Antibody design against UPF0102 protein GX907_04390

The target is UPF0102 protein GX907_04390 from a Clostridiaceae bacterium, possibly just one domain of it. The binder is an antibody Fv, with each chain numbered sequentially.

Target sequence: MSDGELSKRELGRYIEDQAIEILNQRGYILIQRNWWLRSYGEIDIIMAKDQVVCFVEVRGRRMATCTDIYGGAAASLSAEKRRRLRNLATVWLRRNRPDATAELLAFAAEHDSSGRIVNWELIPIM

Starting design: VH: EVQLVQSGAEVKKPGASVKVSCKASGYIFTLLFSHWVRQAPGQGLEWMGRISTDDGSTNYAQKFQGRVTMTRDTSISTAYMELSRLRSDDTAVYYCARGLLFYWGQGTLVTVSS VL: QSVLTQPPSVSEAPRQRVTISCSGSSSEFRYMTVHWYQQLPGKAPKLLIYYDNDRAAGVSDRFSGSKSGTSASLAISGLQSEDEADYYCAAQELRSQDWVFGGGTKLTVL

A model of the two together, with the target as the first chain:
Amino acid sequence: MSDGELSKRELGRYIEDQAIEILNQRGYILIQRNWWLRSYGEIDIIMAKDQVVCFVEVRGRRMATCTDIYGGAAASLSAEKRRRLRNLATVWLRRNRPDATAELLAFAAEHDSSGRIVNWELIPIM
Amino acid sequence: EVQLVQSGAEVKKPGASVKVSCKASGYIFTLLFSHWVRQAPGQGLEWMGRISTDDGSTNYAQKFQGRVTMTRDTSISTAYMELSRLRSDDTAVYYCARGLLFYWGQGTLVTVSS
Amino acid sequence: QSVLTQPPSVSEAPRQRVTISCSGSSSEFRYMTVHWYQQLPGKAPKLLIYYDNDRAAGVSDRFSGSKSGTSASLAISGLQSEDEADYYCAAQELRSQDWVFGGGTKLTVL
């Protein structure tokens, strides 16, 4: 890993890469990243676990300092974002795995100033 | 500043065992797999297996089943690979790697000669 | 088990472009992501490209990756003598999570 400061884009990519590696130890295998449906939206991560296709949205928060805001990373997505993700997942499944069972998940990460994940939670998206 | 630092080179006789260590730093060790990959002189890379650093469960490549044992010590962030009943064709550089193989140790030469 | 096939060697003149292929034997290959490693003599492998086409930190934009159907490719443009190395593709099996490597490709810059 670089010793220098990361740009916002580099930081986001580093957090995503760590999330995938963490989920890999939990039995998830990456199928595809950043799948984009023109004029509609994007799915961050598509993984498989057992026989289930998992659509994962990564949410990262920088850790609050001990003197700052006191609250954990929240994975709550707006109703609109959840609906869009469900629609995207439906299109991807129809094209690639029409008979597969699917799950929608949020990966909520807390990270330090260098982007290292220190806490995480995987949350079903309803 | 992820680092994977491996133990030093070893010379062994056929029939012996070798145990290589890999000390991890720069990340939370228990979040990511540790893997072992070897490379015989002049040959390609060969995945040997992995250990879940969280619960210690292992999966080995079929070629090494019955001869390889992978362990870890979470208190010192260290993974281990032991290969038994060594043969001359086990002479290789042995690498540890983490997660999706994005970071590798420096390698440990194990020479098996009679 | 999947087999990843690479040409044993490729060569090209300085400042030109070369492509190294990686073909998967399994029908599941289209769902697998491919990583590319550079290995200089006497050194550990170094990650160049991951998830088919993402460059690792600090890797020159002369290196790029792509994947379609049954084949992945590493492209190197503006060839330099320091690009002489062995190059490996790798992928993770979807069911076992086992890793497989291609046989490696030796790049010579003539």
């Amino acid at each position: 890993m670089s010793d220098g400061e990361l740009s916002k884009r580099e930081l986001g990519r580093y957090i995503e890469d760590q999330a995938i590696e963490i989920l890999n130890q939990r039995g998830y295998i990456l199928i595809q990243r950043n799948w984009w449906l023109r004029s509609y939206g994007e799915i961050d991560i598509i993984m498989a676990k057992d026989q289930v296709v998992c659509f994962v949205e990564v949410r990262g928060r920088r850790m609050a300092t001990c003197t700052d805001i006191y609250g954990g990373a929240a994975a709550s997505l707006s109703a609109e974002k959840r609906r869009r993700l469900r629609n995207l997942a439906t299109v991807w499944l129809r094209r690639n795995r029409p008979d597969a069972t699917a799950e929608l998940l949020a990966f909520a990460a807390e990270h330090d100033s260098s982007g290292r994940i220190v806490n995480w939670e995987l949350i079903p998206i309803m | 500043e992820v680092q994977l630092v491996q133990s030093g080179a070893e010379v062994k006789k056929p029939g012996a065992s070798v145990k290589v260590s890999c000390k991890a730093s720069g990340y939370i060790f228990t979040l990511l797999f540790s893997h072992w990959v070897r490379q015989a002189p002049g040959q390609g890379l060969e995945w040997m297996g992995r250990i879940s650093t969280d619960d210690g469960s292992t999966n080995y490549a079929q070629k090494f089943q019955g001869r390889v044992t992978m362990t870890r010590d979470t208190s010192i962030s260290t993974a281990y690979m032991e290969l038994s009943r060594l043969r001359s064709d086990d002479t290789a550089v042995y690498y540890c790697a983490r997660g999706l193989l994005f970071y590798w140790g420096q390698g440990t030469l194990v020479t098996v000669s009679s | 088990q999947s087999v990843l096939t690479q040409p044993p060697s490729v060569s090209e003149a300085p400042r030109q472009r070369v492509t190294i292929s990686c073909s998967g034997s399994s029908s599941e290959f289209r769902y697998m992501t491919v990583h590319w490693y550079q290995q200089l003599p006497g050194k550990a492998p170094k990650l160049l490209i991951y998830y088919d086409n993402d460059r690792a930190a600090g890797v020159s934009d002369r290196f790029s990756g792509s994947k379609s159907g049954t084949s992945a490719s590493l492209a190197i443009s503006g060839l330099q003598s320091e690009d002489e190395a062995d190059y490996y593709c790798a992928a993770q099996e979807l069911r076992s999570q086992d890793w497989v490597f291609g046989g490696g490709t030796k790049l010579t810059v003539l």

The site centers on a target helix running from about R13 to R26, together with nearby strands and loops and part of another helix. All structures and binding outcomes here are computed rather than measured, so they may be mistaken. Each design is made from, and compared with, the best design so far.

1. What does light-chain L94→V in CDR-L3 do? Computed binding stays about level. Leucine only grazes target I29, as does the shorter valine, so the interface hardly changes. The starting design stays in place.

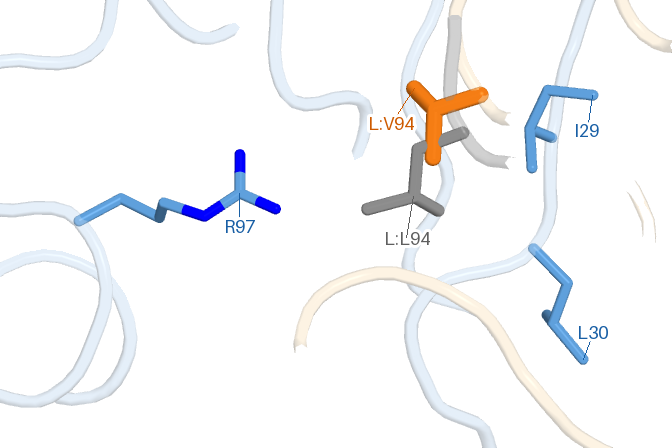
Light-chain L94→V near target I29, L30 and R97, with the old side chain gray, the new one orange and target residues blue, as in all close-ups. These views use one predicted model apiece and draw its polar contacts as dashes; the discussion ignores those that don't recur across predictions.

2. How does heavy-chain T30→S in CDR-H1 fare? The prediction barely moves. Both residues hydrogen-bond to target Q25 through their backbone, which probably makes threonine's methyl group dispensable. T30 stays.

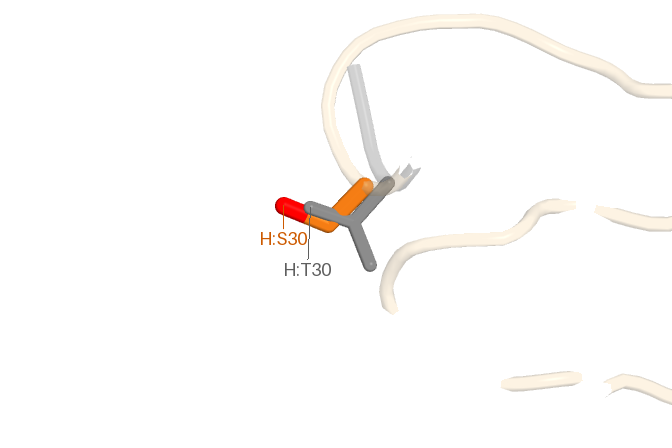
Heavy-chain T30→S, with no target residue close enough to be drawn.

3. What follows from heavy-chain S52→N in CDR-H2? It comes out ahead in the prediction and is carried forward. Serine rests against target Q25 and hydrogen-bonds to it, while asparagine keeps only the packing in this model. The contacts do not explain the gain, although later models show N52 bonding to the Q25 backbone.

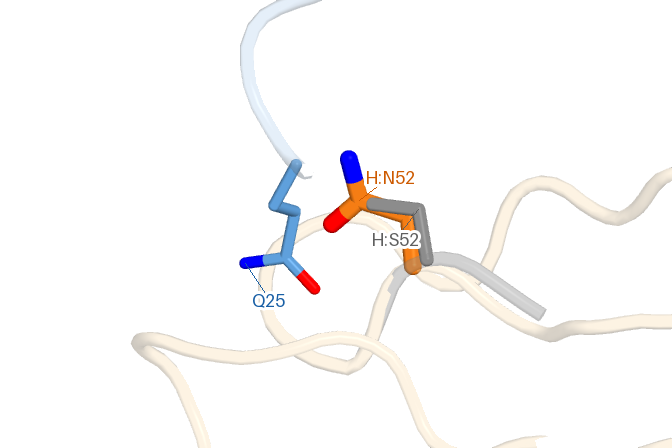
Heavy-chain S52→N beside target Q25.

4. And light-chain Y51→W in CDR-L2? By the model, this design is about as likely to bind. Tyrosine lies against target I20, L30 and R33, and tryptophan covers these plus D17. Either aromatic ring seems to suit this partly nonpolar patch, and Y51 is retained.

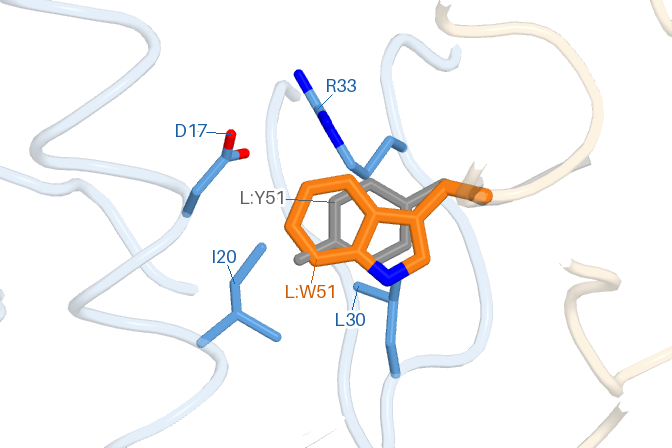
Light-chain Y51→W with target D17, I20, L30 and R33.

5. What happens with heavy-chain Y27→F in CDR-H1? Computed binding goes down sharply, and the edit is dropped. Both rings merely brush target R116. Elsewhere, the heavy-chain G26 backbone gains a hydrogen bond to R116, but heavy-chain R98 loses its salt bridge with target E21. Removing the hydroxyl may shift the loops, though the ring's own contacts cannot account for the fall.

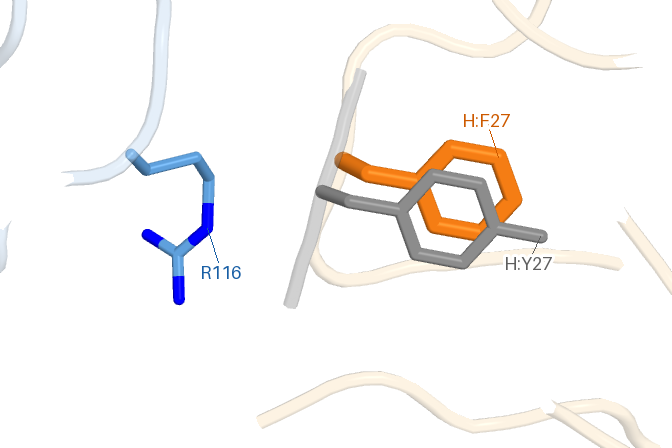
Heavy-chain Y27→F near target R116.

6. How do heavy-chain I28→P and G99→L fare together with light-chain Q97→R? They come out far behind in the prediction, and none is kept. In CDR-H1, proline gives up isoleucine's packing on target V118. In CDR-H3, position 99 goes from skimming target E21 and N24 to skimming Y14, Q18 and R116. In CDR-L3, glutamine's bond to the target N24 backbone and contacts with G27 and I29 give way to a salt bridge with E21, close to the like charge of R33. Heavy-chain L31 and L32 also leave target I22, and heavy-chain F33 loses its bond to Q25. The pose appears to shift, but no single edit can be blamed.

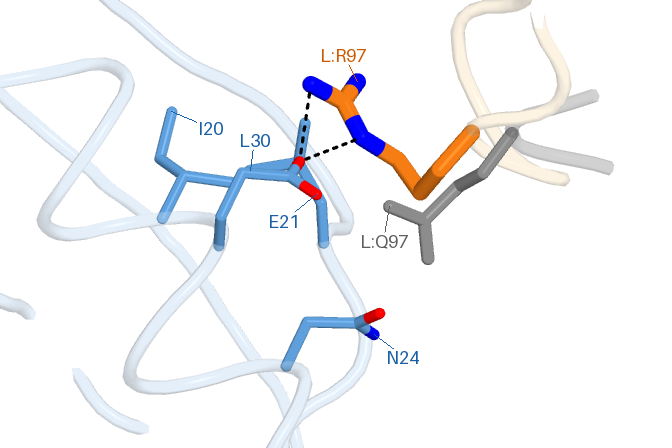
Light-chain Q97→R with target I20, E21, N24 and L30, the old binder overlaid on the new pose.

7. What is the effect of heavy-chain L100→T in CDR-H3? Computed binding goes up, making this the best design so far. Leucine touches target I20, E21 and N24 and bonds to E21 through its backbone, whereas threonine here touches only N24. Fewer contacts do not explain a gain, but a small polar residue may sit more comfortably beside the charged E21 and polar N24.

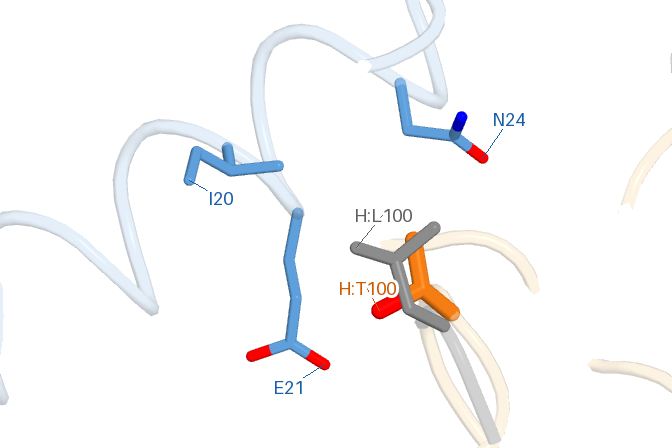
Heavy-chain L100→T with target I20, E21 and N24.

8. Where does light-chain Q92→N in CDR-L3 land? It finishes about even in the prediction. The shorter amide keeps the hydrogen bond to target N24 but no longer reaches I29, while light-chain Q97 gains a bond to the N24 backbone. These changes may cancel, and Q92 stays.

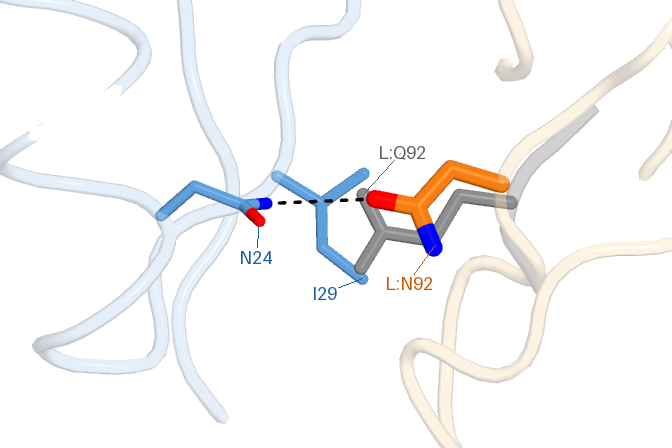
Light-chain Q92→N with target N24 and I29.

9. What comes of heavy-chain L31→F and L32→F with light-chain Y31→W? The design is more likely to bind, by the model, and all three edits are carried forward. In CDR-H1, F31 keeps leucine's contact with target I22 and backbone bond to Q25, and extends to I117, V118, N119 and W120. F32 adds target Q18 to E21 and I22. In CDR-L1, W31 stays on target I31, trading an R97 contact and a bond to the N96 backbone for packing on W92 and N96. Larger rings plausibly cover more nonpolar surface, but the credit belongs to the set.

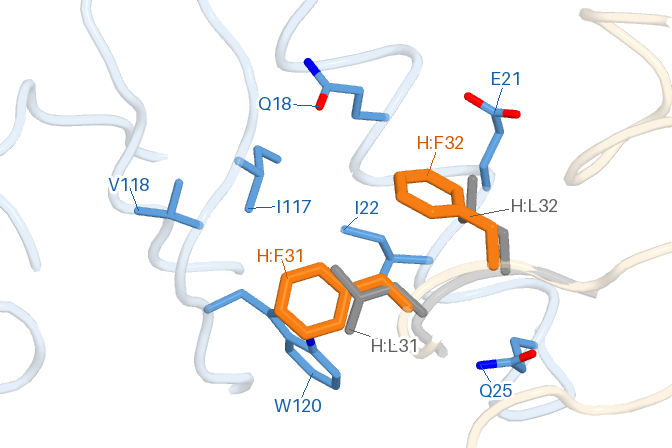
Heavy-chain L31→F and L32→F with target Q18, E21, I22, Q25, I117, V118 and W120.

10. What about heavy-chain F31→L, N52→I and F102→V together? Computed binding is roughly unchanged, so none is adopted. Leucine retains target I22 and the Q25 bond but gives up I117 through W120. Isoleucine rests on Q25 without asparagine's bond to its backbone. In CDR-H3, valine only grazes target E21, where phenylalanine covers D17 and E21. The contacts do not explain the tie, which cautions against crediting F31 alone for the previous gain.

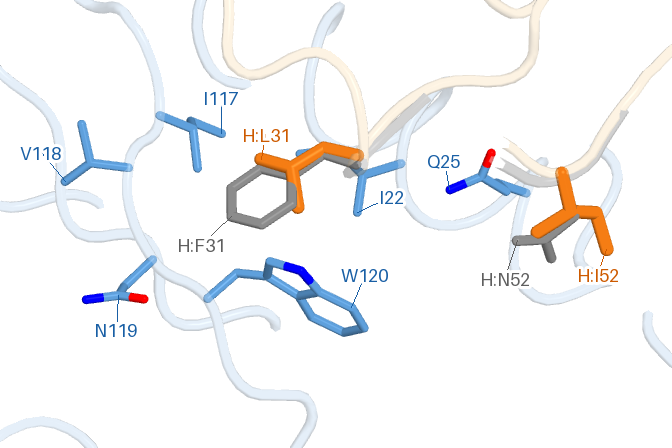
Heavy-chain F31→L and N52→I with target I22, Q25 and I117 through W120.

11. How does light-chain L94→F compare? The prediction puts it about level, and L94 remains. Leucine by now packs against target I29, whereas phenylalanine lies on I31 and A48. Light-chain Q92 also leaves I29, while light-chain Q97 gains bonds to the target backbone at N24 and Y28. As with valine, this position seems to tolerate a different nonpolar size.

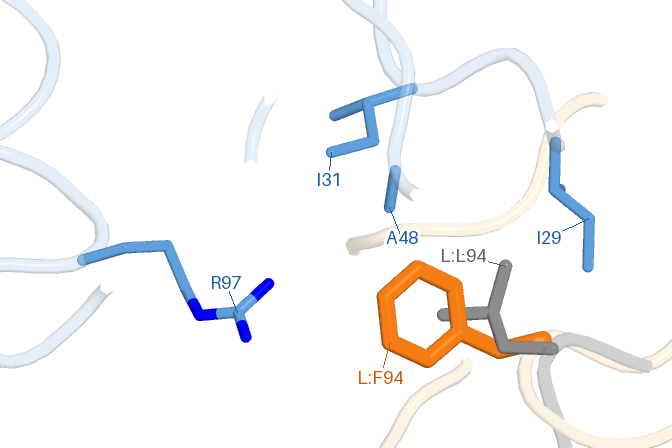
Light-chain L94→F with target I29, I31, A48 and R97.

12. What results from heavy-chain F31→R and D54→S with light-chain Y50→R? This design is less likely to bind, by the model, and is set aside. R31 keeps the target I22 and Q25 contacts but replaces packing on I117 through W120 with bonds to the I117 and V118 backbone. In CDR-H2, serine forfeits the salt bridge with target R26. In the framework, R50 forms a salt bridge with target D17, replacing tyrosine's packing there and its bonds to R13 and D17. Heavy-chain T100 gains bonds to E21, but heavy-chain R98 loses its salt bridge, heavy-chain F32 leaves Q18 and I22, and light-chain D54 nears the like-charged D17. Disturbed charge pairing may contribute, though the edits cannot be separated.

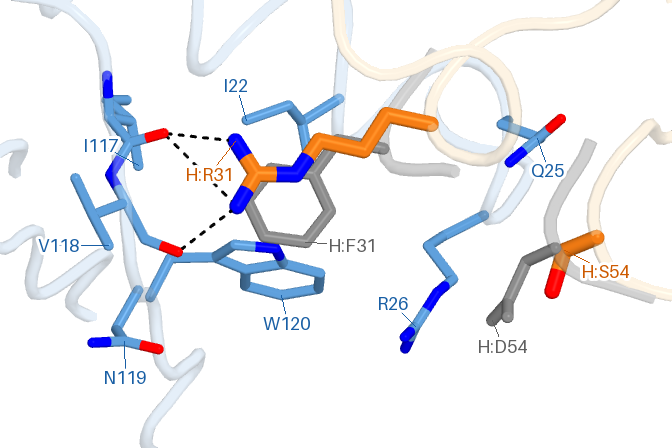
Heavy-chain F31→R and D54→S with target I22, Q25, R26 and I117 through W120.

13. What does heavy-chain F33→Y in CDR-H1 bring? Computed binding holds steady. Both rings lie against target N24 and Q25, with the same backbone bond to Q25. The added hydroxyl finds no target partner, and F33 stays.

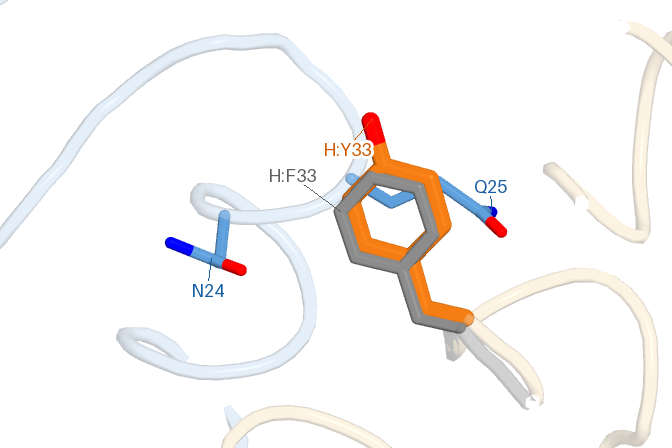
Heavy-chain F33→Y with target N24 and Q25.

14. How does light-chain R30→S in CDR-L1 turn out? It is neither ahead nor behind in the prediction. Arginine only brushes target N96 and serine makes no lasting contact, so the charge probably matters little here. The edit is not kept.

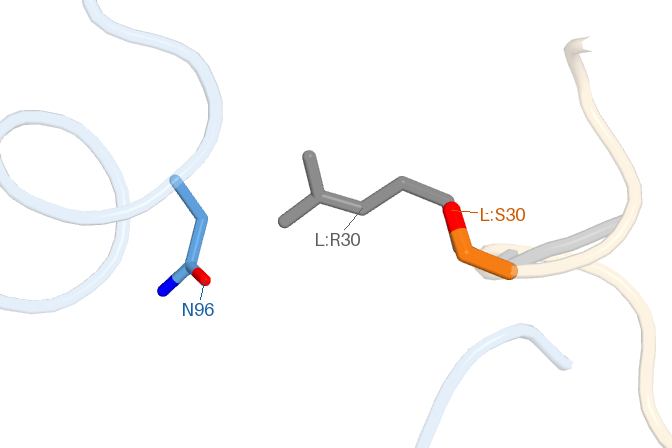
Light-chain R30→S near target N96.

15. And light-chain R95→H in CDR-L3? By the model, the likelihood of binding is much the same, so R95 stays. Arginine skims target Q51, and histidine skims I29. Light-chain L94 loses its hold on I29 as light-chain Q97 gains bonds to the N24 and Y28 backbone, suggesting a loop that can rearrange at little cost.

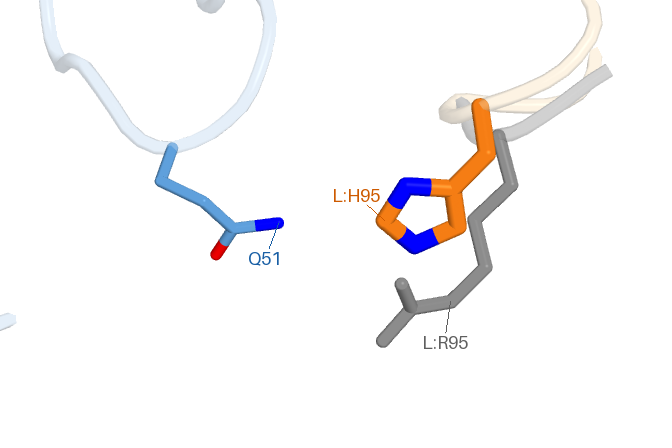
Light-chain R95→H near target Q51.

16. What happens when heavy-chain F31→Y and F102→T join light-chain Q92→L? Computed binding ends up about where it was, and none is adopted. Y31 keeps most of phenylalanine's contacts, losing target N119 but bonding to the V118 backbone. T102 exchanges packing on target D17 and E21 for a hydrogen bond to E21. L92 keeps target I29 but cannot make glutamine's bond to N24. Gains and losses may offset each other.

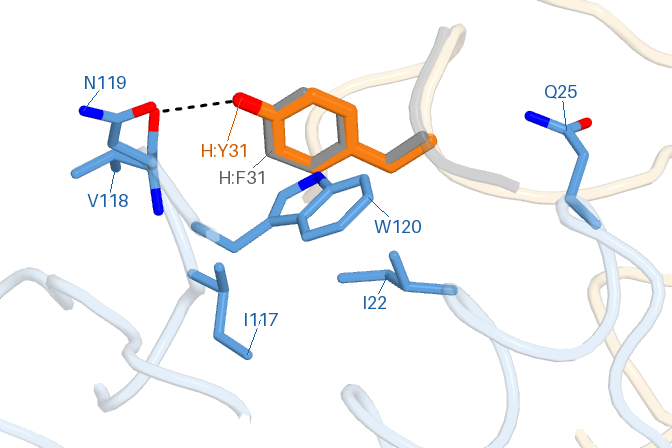
Heavy-chain F31→Y with target I22, Q25 and I117 through W120.

The best overall is design 9, which comes out far ahead of the start in the prediction, with a confidently modelled interface. It carries heavy-chain L31→F, L32→F, S52→N and L100→T, and light-chain Y31→W.

Final design: VH: EVQLVQSGAEVKKPGASVKVSCKASGYIFTFFFSHWVRQAPGQGLEWMGRINTDDGSTNYAQKFQGRVTMTRDTSISTAYMELSRLRSDDTAVYYCARGTLFYWGQGTLVTVSS VL: QSVLTQPPSVSEAPRQRVTISCSGSSSEFRWMTVHWYQQLPGKAPKLLIYYDNDRAAGVSDRFSGSKSGTSASLAISGLQSEDEADYYCAAQELRSQDWVFGGGTKLTVL

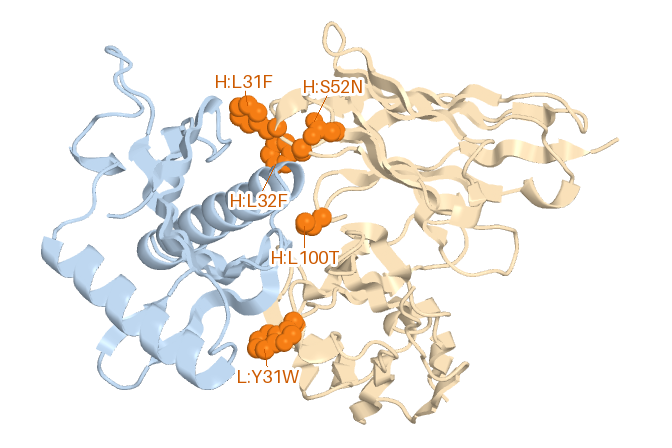
The final complex, with the target pale blue, the binder pale orange and side chains that differ from the start as orange spheres.

The predictions favor a binder that grips the target's central helix. Target Q25 takes hydrogen bonds from the heavy-chain backbone at 30, 31 and 33, and from N52 and T53. Asparagine is preferred to serine at heavy-chain 52, and small, polar threonine to leucine at 100, beside target E21 and N24. The favored design pairs heavy-chain R98 with target E21, heavy-chain D54 with R26 and light-chain D54 with R33, while light-chain Y50 bonds to R13 and D17.

Around that core, the predictions favor aromatic residues as a group: heavy-chain 31 and 32 over target I22 and its surroundings, and light-chain 31 against target I31 and W92. Either ring tried serves at heavy-chain 33 and light-chain 51, and light-chain 30, 92, 94 and 95 tolerate the edits made there. The predictions argue against removing the hydroxyl of heavy-chain Y27, and against combinations that pull CDR-H1 off target I22 or break the existing salt bridges, even when they add a new one.